Researcher: The target is the bacterial NADH:ubiquinone oxidoreductase 24 kD subunit.

Target sequence: MKHEIVICMGSSCFARGNRKHLLMIEQYLADHGLSESVVLTGSRCEDQCRCGPNIRIDGQLYGDINGERLLELLSRHLAG

Starting minibinder: WHMSLKELERYFLEKFESLARQGIISEDFVDSVMRAIEILYKSTGDADFIFEIFQSMHDELVAEAEAQ

Co-folded model of the target and the binder:
């Protein structure tokens, strides 16, 4: 089963932390051997930037992301 | 139209460095953009989509700067 992560690349989300979160996701996938089983892509602003930074994992939108929450969500969605 | 990763990088480096020279973004921000282009291209292989995403980000930054 292939997973999908969509990271908001709107200027606000990127500036607020998604530029660092993208690096964290890439490292997580490499460390766990998931780089070929997870599609990591971006999106334009989804009108939720005030609740950002935003990331969508397997169709579920998550706002107010920080590093600790991101790692928890990656583990929850990808550890199976 | 199909751009290579090198063409994407060259194109957006020029555009985002121009914003940095204007003080709209930092050089660290430019570095982050360039790494993001590489990461997303390696994962998707879809140069046209990557172009659309970062062109949109650039245009948002320009619009924000002009509104001030």
């Amino acid at each position: 089963m292939k997973h999908e992560i969509v990271i908001c690349m709107g200027s606000s989300c990127f500036a607020r932390g998604n530029r660092k979160h993208l690096l964290m996701i890439e490292q997580y996938l490499a460390d766990h051997g998931l780089s070929e089983s997870v599609v990591l892509t971006g999106s334009r602003c989804e009108d939720q930037c005030r609740c950002g930074p935003n990331i969508r994992i397997d169709g579920q939108l998550y706002g107010d992301i920080n590093g600790e929450r991101l790692l928890e969500l990656l583990s929850r969605h990808l550890a199976g | 139209w199909h751009m290579s990763l090198k063409e994407l990088e060259r194109y957006f480096l020029e555009k985002f460095e121009s914003l940095a020279r204007q003080g709209i973004i930092s050089e660290d921000f430019v570095d982050s953009v360039m790494r993001a282009i590489e990461i997303l291209y390696k994962s998707t292989g879809d140069a046209d989509f990557i172009f659309e995403i970062f062109q949109s980000m650039h245009d948002e930054l320009v619009a924000e700067a002009e509104a001030q």

Modeller: Every structure here, and every gain, loss or lack of change, is computed rather than measured.

Researcher: What does M57→N do to the binder?

Modeller: M57 rests against the target's M9, S11 and F14. The mutation is predicted to diminish binding. Asparagine hydrogen-bonds to the M9 backbone and still touches S11, but that probably cannot replace methionine's nonpolar packing against M9 and F14.

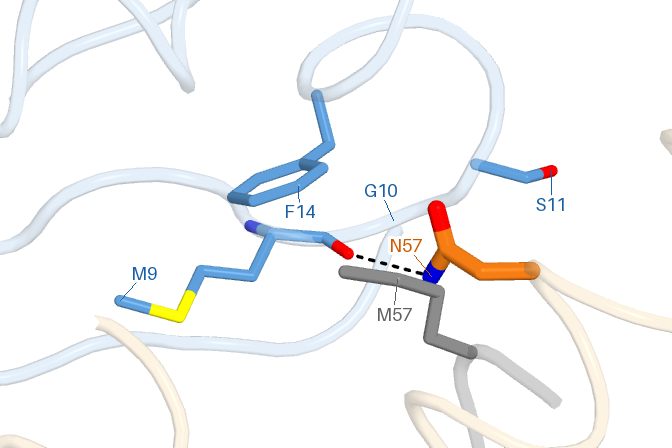
M57→N beside target M9, S11 and F14, with the old side chain gray, the new one orange and target residues blue. In every panel, a dashed line is a polar contact in that particular model; a bond that most other predictions lack is treated as absent in the text.

Researcher: And E27→Q/F29→W?

Modeller: E27 makes no lasting contact, while F29 touches target F14 and A15. This design ranks higher and becomes the template, the basis for further mutations. W29 keeps both contacts and adds target S11, while Q27 stays uninvolved. The broader ring may cover this patch better, though neither mutation is tested alone.

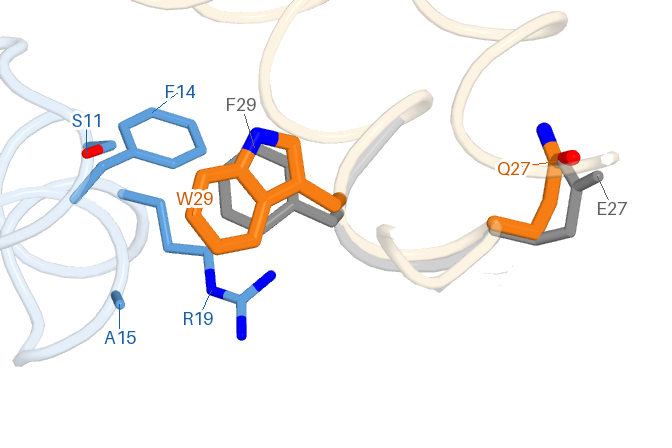
E27→Q/F29→W with target S11, F14, A15 and R19.

Researcher: What about L5→Y/F12→I, in the first helix?

Modeller: Neither original residue steadily touches the target. The predicted effect is strongly positive, and both mutations enter the template. The new residues make no steady contact either, and binder E60 loses a hydrogen bond to the side chain of target S11. The contacts do not explain the gain.

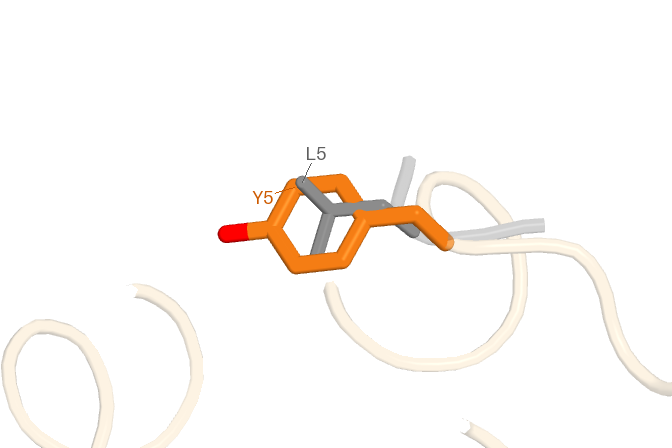
L5→Y, with no target residue close enough to draw.

Researcher: How does A36→L/E60→K fare?

Modeller: A36 grazes target M9 and L22, and E60 hydrogen-bonds to the backbone of target S11. The pair is predicted to be very harmful, and no reliable binding arrangement emerges. Crowding at 36 or loss of the hydrogen-bond acceptor at 60 could be responsible.

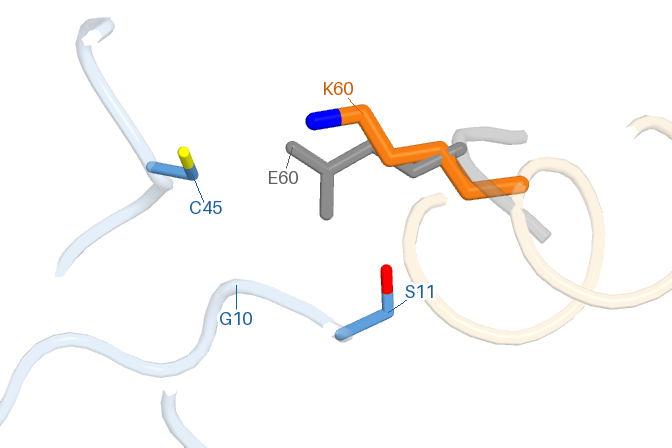
E60→K with target G10, S11 and C45.

Researcher: And W1→S?

Modeller: W1 sits in a loop without a steady target partner. The mutation is predicted to boost binding and joins the template. Serine has no partner either, but a salt bridge appears between binder K42 and target E26, so any benefit is presumably indirect.

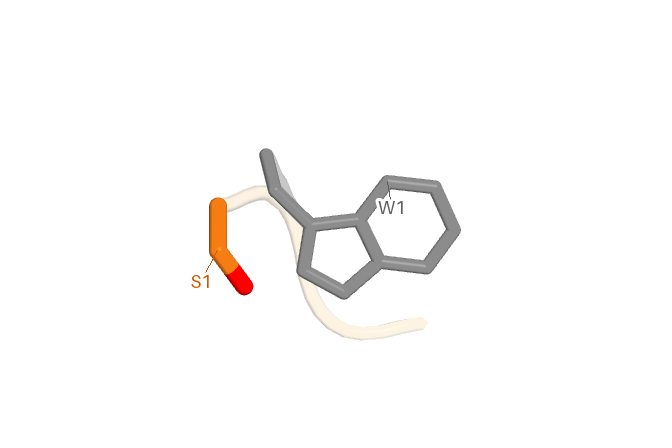
W1→S, with no target residue within drawing range.

Researcher: What happens with W29→D/M57→E?

Modeller: Both original residues lie against target S11 and F14, with W29 also covering A15 and M57 covering M9. The design ranks far lower than the template. The binder shifts, with E57 forming a salt bridge to target R19 and D29 just brushing it. Two carboxylates probably suit the nonpolar patch around F14 poorly.

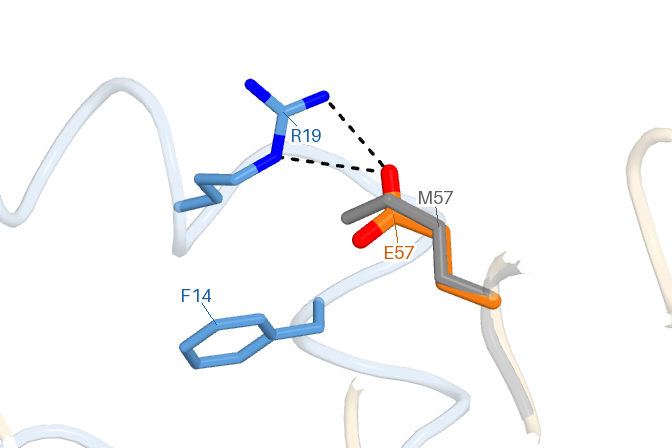
M57→E with target F14 and R19, the old binder overlaid on the new pose.

Researcher: What about S43→Y/S56→D?

Modeller: Binder S43 touches target L40 and hydrogen-bonds to its backbone, while S56 leans on target R44. The predicted effect is negative. Y43 contacts target L29, S35 and L40 and hydrogen-bonds to S35, and D56 gains a salt bridge with R44. These additions may not repay the lost backbone bond, though the two mutations cannot be separated.

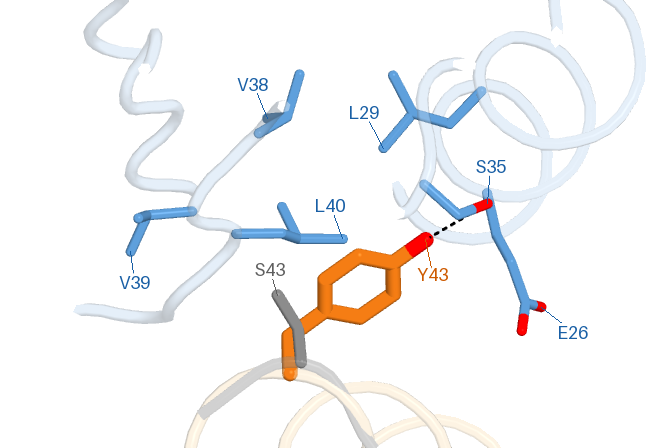
S43→Y with target L29, S35 and L40.

Researcher: And R35→H/F54→G?

Modeller: R35 forms a salt bridge with target E26, and F54 meets target M9. Together the mutations are predicted to be harmful. H35 only skims target L23, and G54 has no steady contact. Either loss could matter, and glycine may also loosen the third helix.

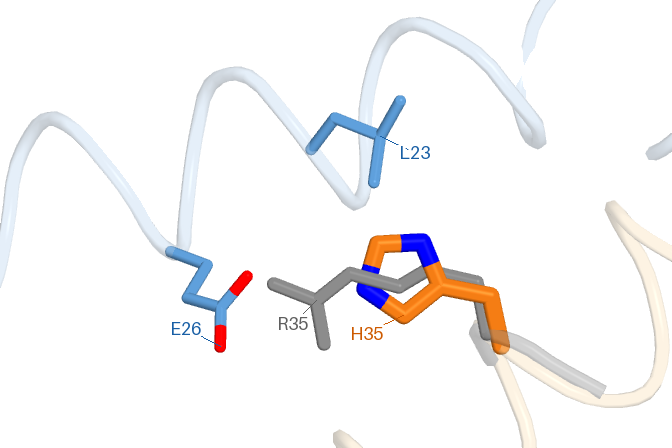
R35→H with target L23 and E26.

Researcher: How about R35→H/I53→W?

Modeller: R35 pairs with target E26, while I53 fits against target M9, G42 and S43. This combination is predicted to diminish binding sharply. H35 touches target L23, and W53 contacts target M9 and F14, hydrogen-bonding to the M9 backbone. Binder W29 loses target S11 and F14, suggesting that the bulky new ring disturbs the fit, though the missing salt bridge may contribute.

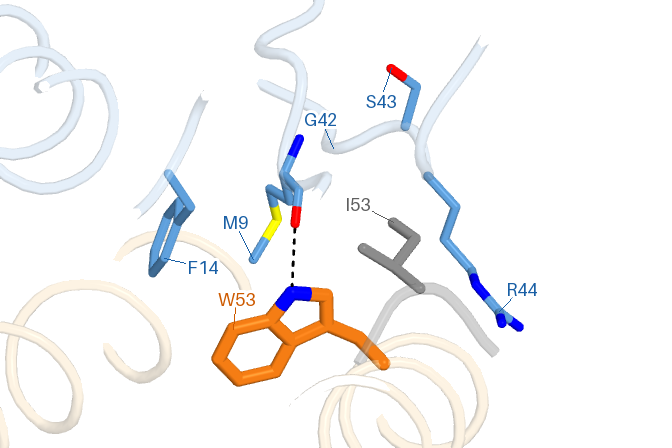
I53→W with target M9, F14, G42 and S43.

Researcher: What does W29→I/S56→Y do?

Modeller: W29 spans target S11, F14 and A15, and S56 touches target R44. The design ranks much lower and cannot be placed on the target with confidence. Losing the broad ring at 29 is a plausible cause, but so is adding bulk at 56.

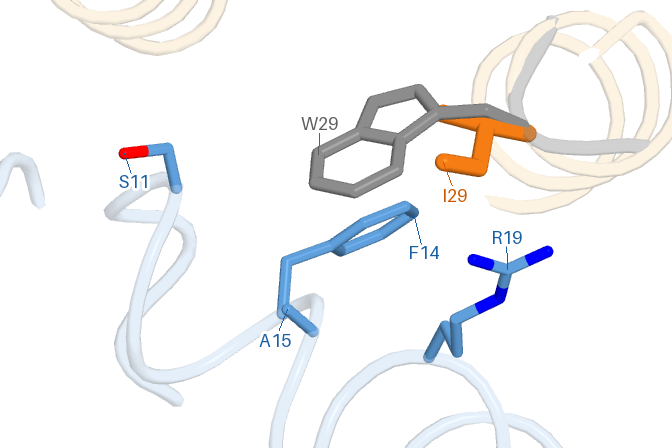
W29→I overlaid on the template's pose, with target S11, F14, A15 and R19.

Researcher: And A36→L alone?

Modeller: The alanine makes only glancing contact with target M9 and L22. The predicted effect is strongly negative. Leucine reaches target F14, R19, L22 and L23, but binder W29 loses target S11 and binder S32 loses F14. It probably wedges the surfaces apart, and it needs no mutation at 60 to do the predicted harm.

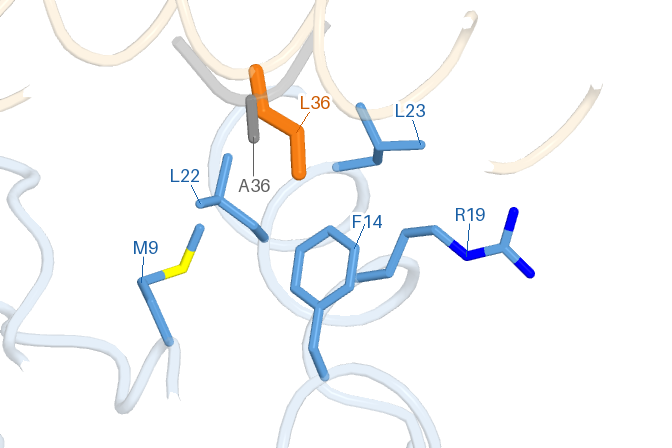
A36→L among target F14, R19, L22 and L23.

Researcher: What about A36→W/S56→D?

Modeller: A36 sits near target M9 and L22, and S56 against target R44. This design also ranks far lower. W36 contacts target M9, F14, N18, R19 and L22 and hydrogen-bonds to the R19 backbone, while D56 forms a salt bridge with R44. Binder W29 and S32 lose the same contacts as with leucine, again suggesting crowding, although D56's share is unknown.

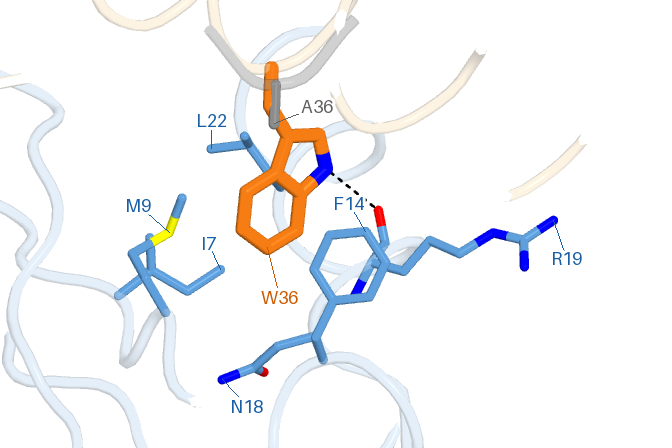
A36→W among target M9, F14, N18, R19 and L22.

Researcher: How does I39→N/F49→N compare?

Modeller: I39 lies against target L22 and E26, while F49 lightly brushes target T41 and G42. The pair is predicted to diminish binding. N39 hardly reaches target L23 and E26, N49 has no steady partner, and binder R35 loses its salt bridge. The polar replacements probably leave this surface less well covered.

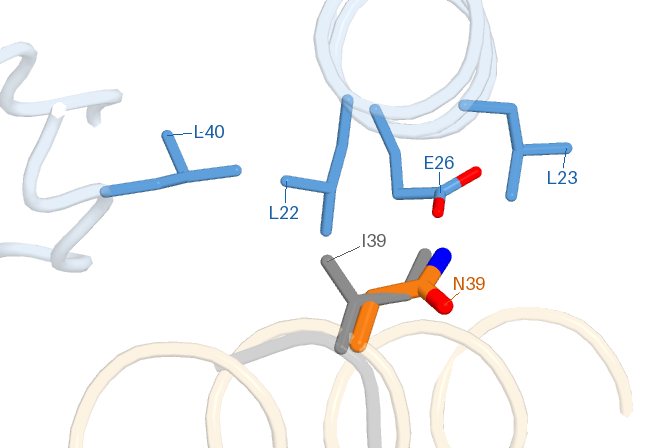
I39→N with target L22, L23 and E26.

Researcher: And V33→E?

Modeller: V33 presses against target F14. The mutation is predicted to be severely harmful, leaving no dependable model of the complex. A likely reason is the cost of burying a negative charge against that nonpolar ring.

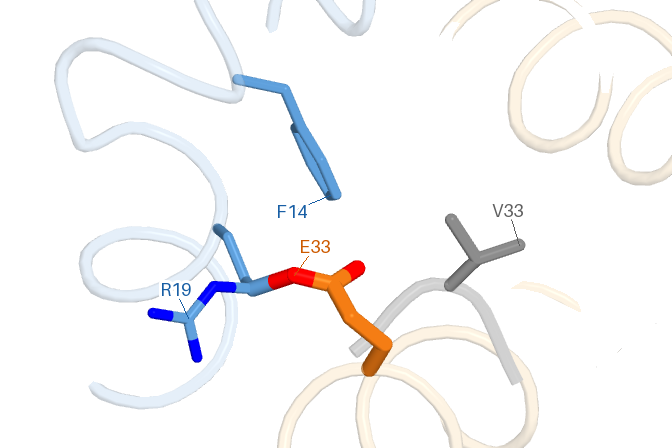
V33→E with target F14 and R19.

Researcher: What about its neighbour, S32→D?

Modeller: S32 touches target F14 and R19 and hydrogen-bonds to R19. The mutation is predicted to be harmless, ranking about level, so the template keeps serine. Aspartate retains both contacts and forms a salt bridge with R19, while binder D28 loses its backbone hydrogen bond to that residue. The gain and losses may roughly cancel.

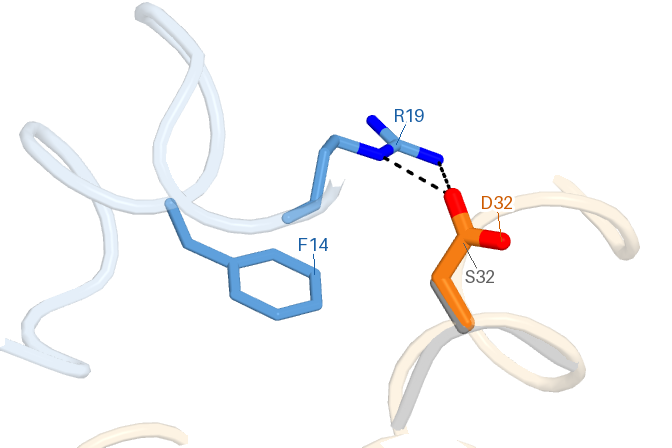
S32→D with target F14 and R19.

Researcher: And S32→Q/I39→Y?

Modeller: S32 has those same contacts, and I39 meets target L22 and E26. The predicted effect is large and negative. Q32 still touches target F14 and R19 but lacks the hydrogen bond. Y39 trades L22 for target L23, and binder R35 loses its bridge to E26. Either larger side chain could be spoiling the fit.

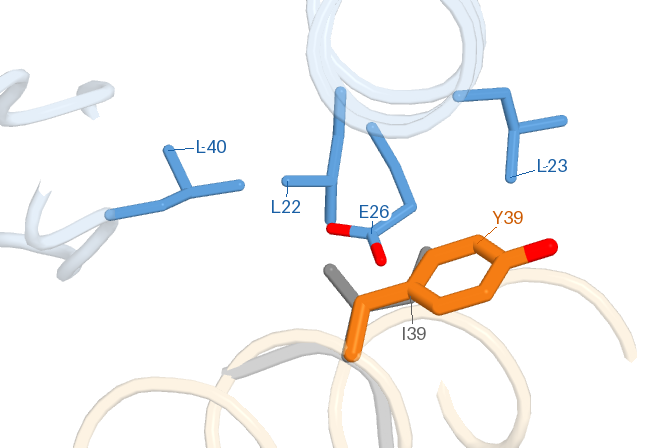
I39→Y with target L22, L23 and E26.

Researcher: What does F54→Y do?

Modeller: F54 rests on target M9. The mutation is predicted to diminish binding greatly. Tyrosine touches M9 too, so the contacts offer no explanation. Perhaps its hydroxyl is buried without a partner.

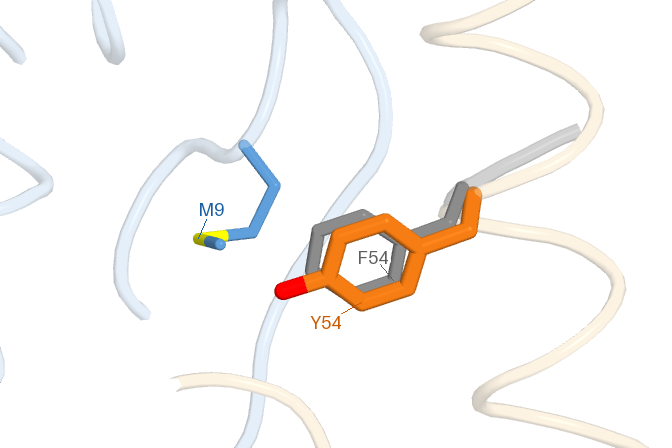
F54→Y beside target M9.

Researcher: And A36→M?

Modeller: A36 only just reaches target M9 and L22. The design ranks far lower. Methionine contacts target M9, F14, R19 and L22, but binder W29 loses target S11, and binder D28 and S32 lose their hydrogen bonds to R19. Even a flexible side chain seems too large here.

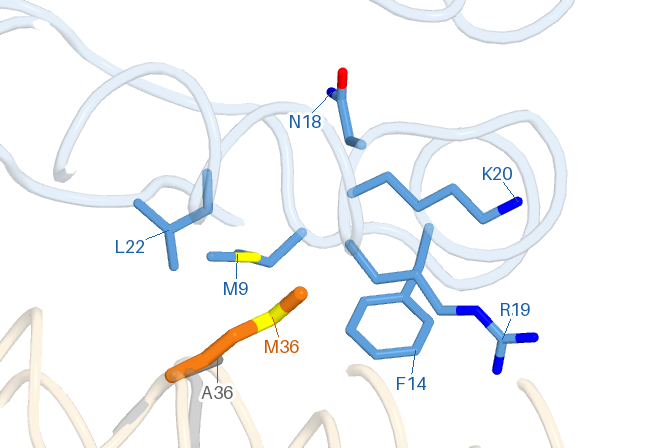
A36→M among target M9, F14, R19 and L22.

Researcher: Which design ranks highest overall?

Modeller: The template carrying W1→S/L5→Y/F12→I/E27→Q/F29→W. It ranks far higher than the start, and its interface is predicted with confidence.

Its sequence: SHMSYKELERYILEKFESLARQGIISQDWVDSVMRAIEILYKSTGDADFIFEIFQSMHDELVAEAEAQ

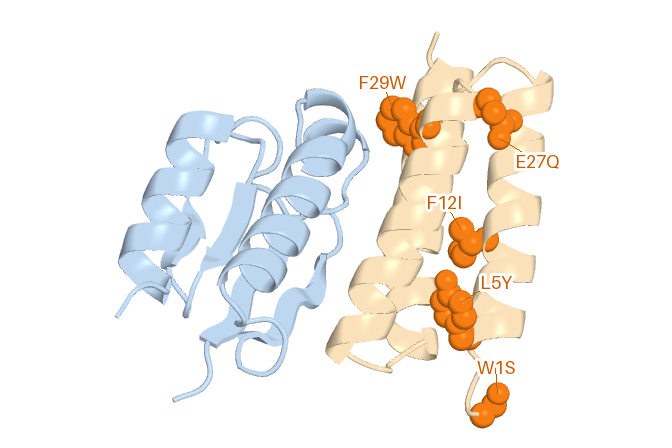
The whole final complex, with the target pale blue, the binder pale orange and side chains that differ from the start as orange spheres.

Researcher: So what does this target want from a binder?

Modeller: The predictions favor nonpolar cover over target M9 and F14, supplied by W29, V33, I53, F54 and M57 on the binder's second and third helices. Binder I39 extends that cover to target L22, and binder L40 meets target L40 and T41. Position 36 does best as a small alanine.

Around this core, they favor matched polar partners: serine or aspartate at 32 for target R19, positive R35 and K42 for target E26, serine at 43 for the backbone of target L40, and E60 and E64 for target S11. Away from the interface, they prefer S1 and the pairing of Y5 with I12, for reasons that remain unclear.

They disfavor bulk at 36, polar or acidic replacements at 33 and 57, and tyrosine at 54. Larger rings at 39, 43 and 53 and smaller residues at 29 also look unfavorable, though each appears only alongside another mutation. Extra contacts often fail to boost predicted binding when they come at the cost of existing ones.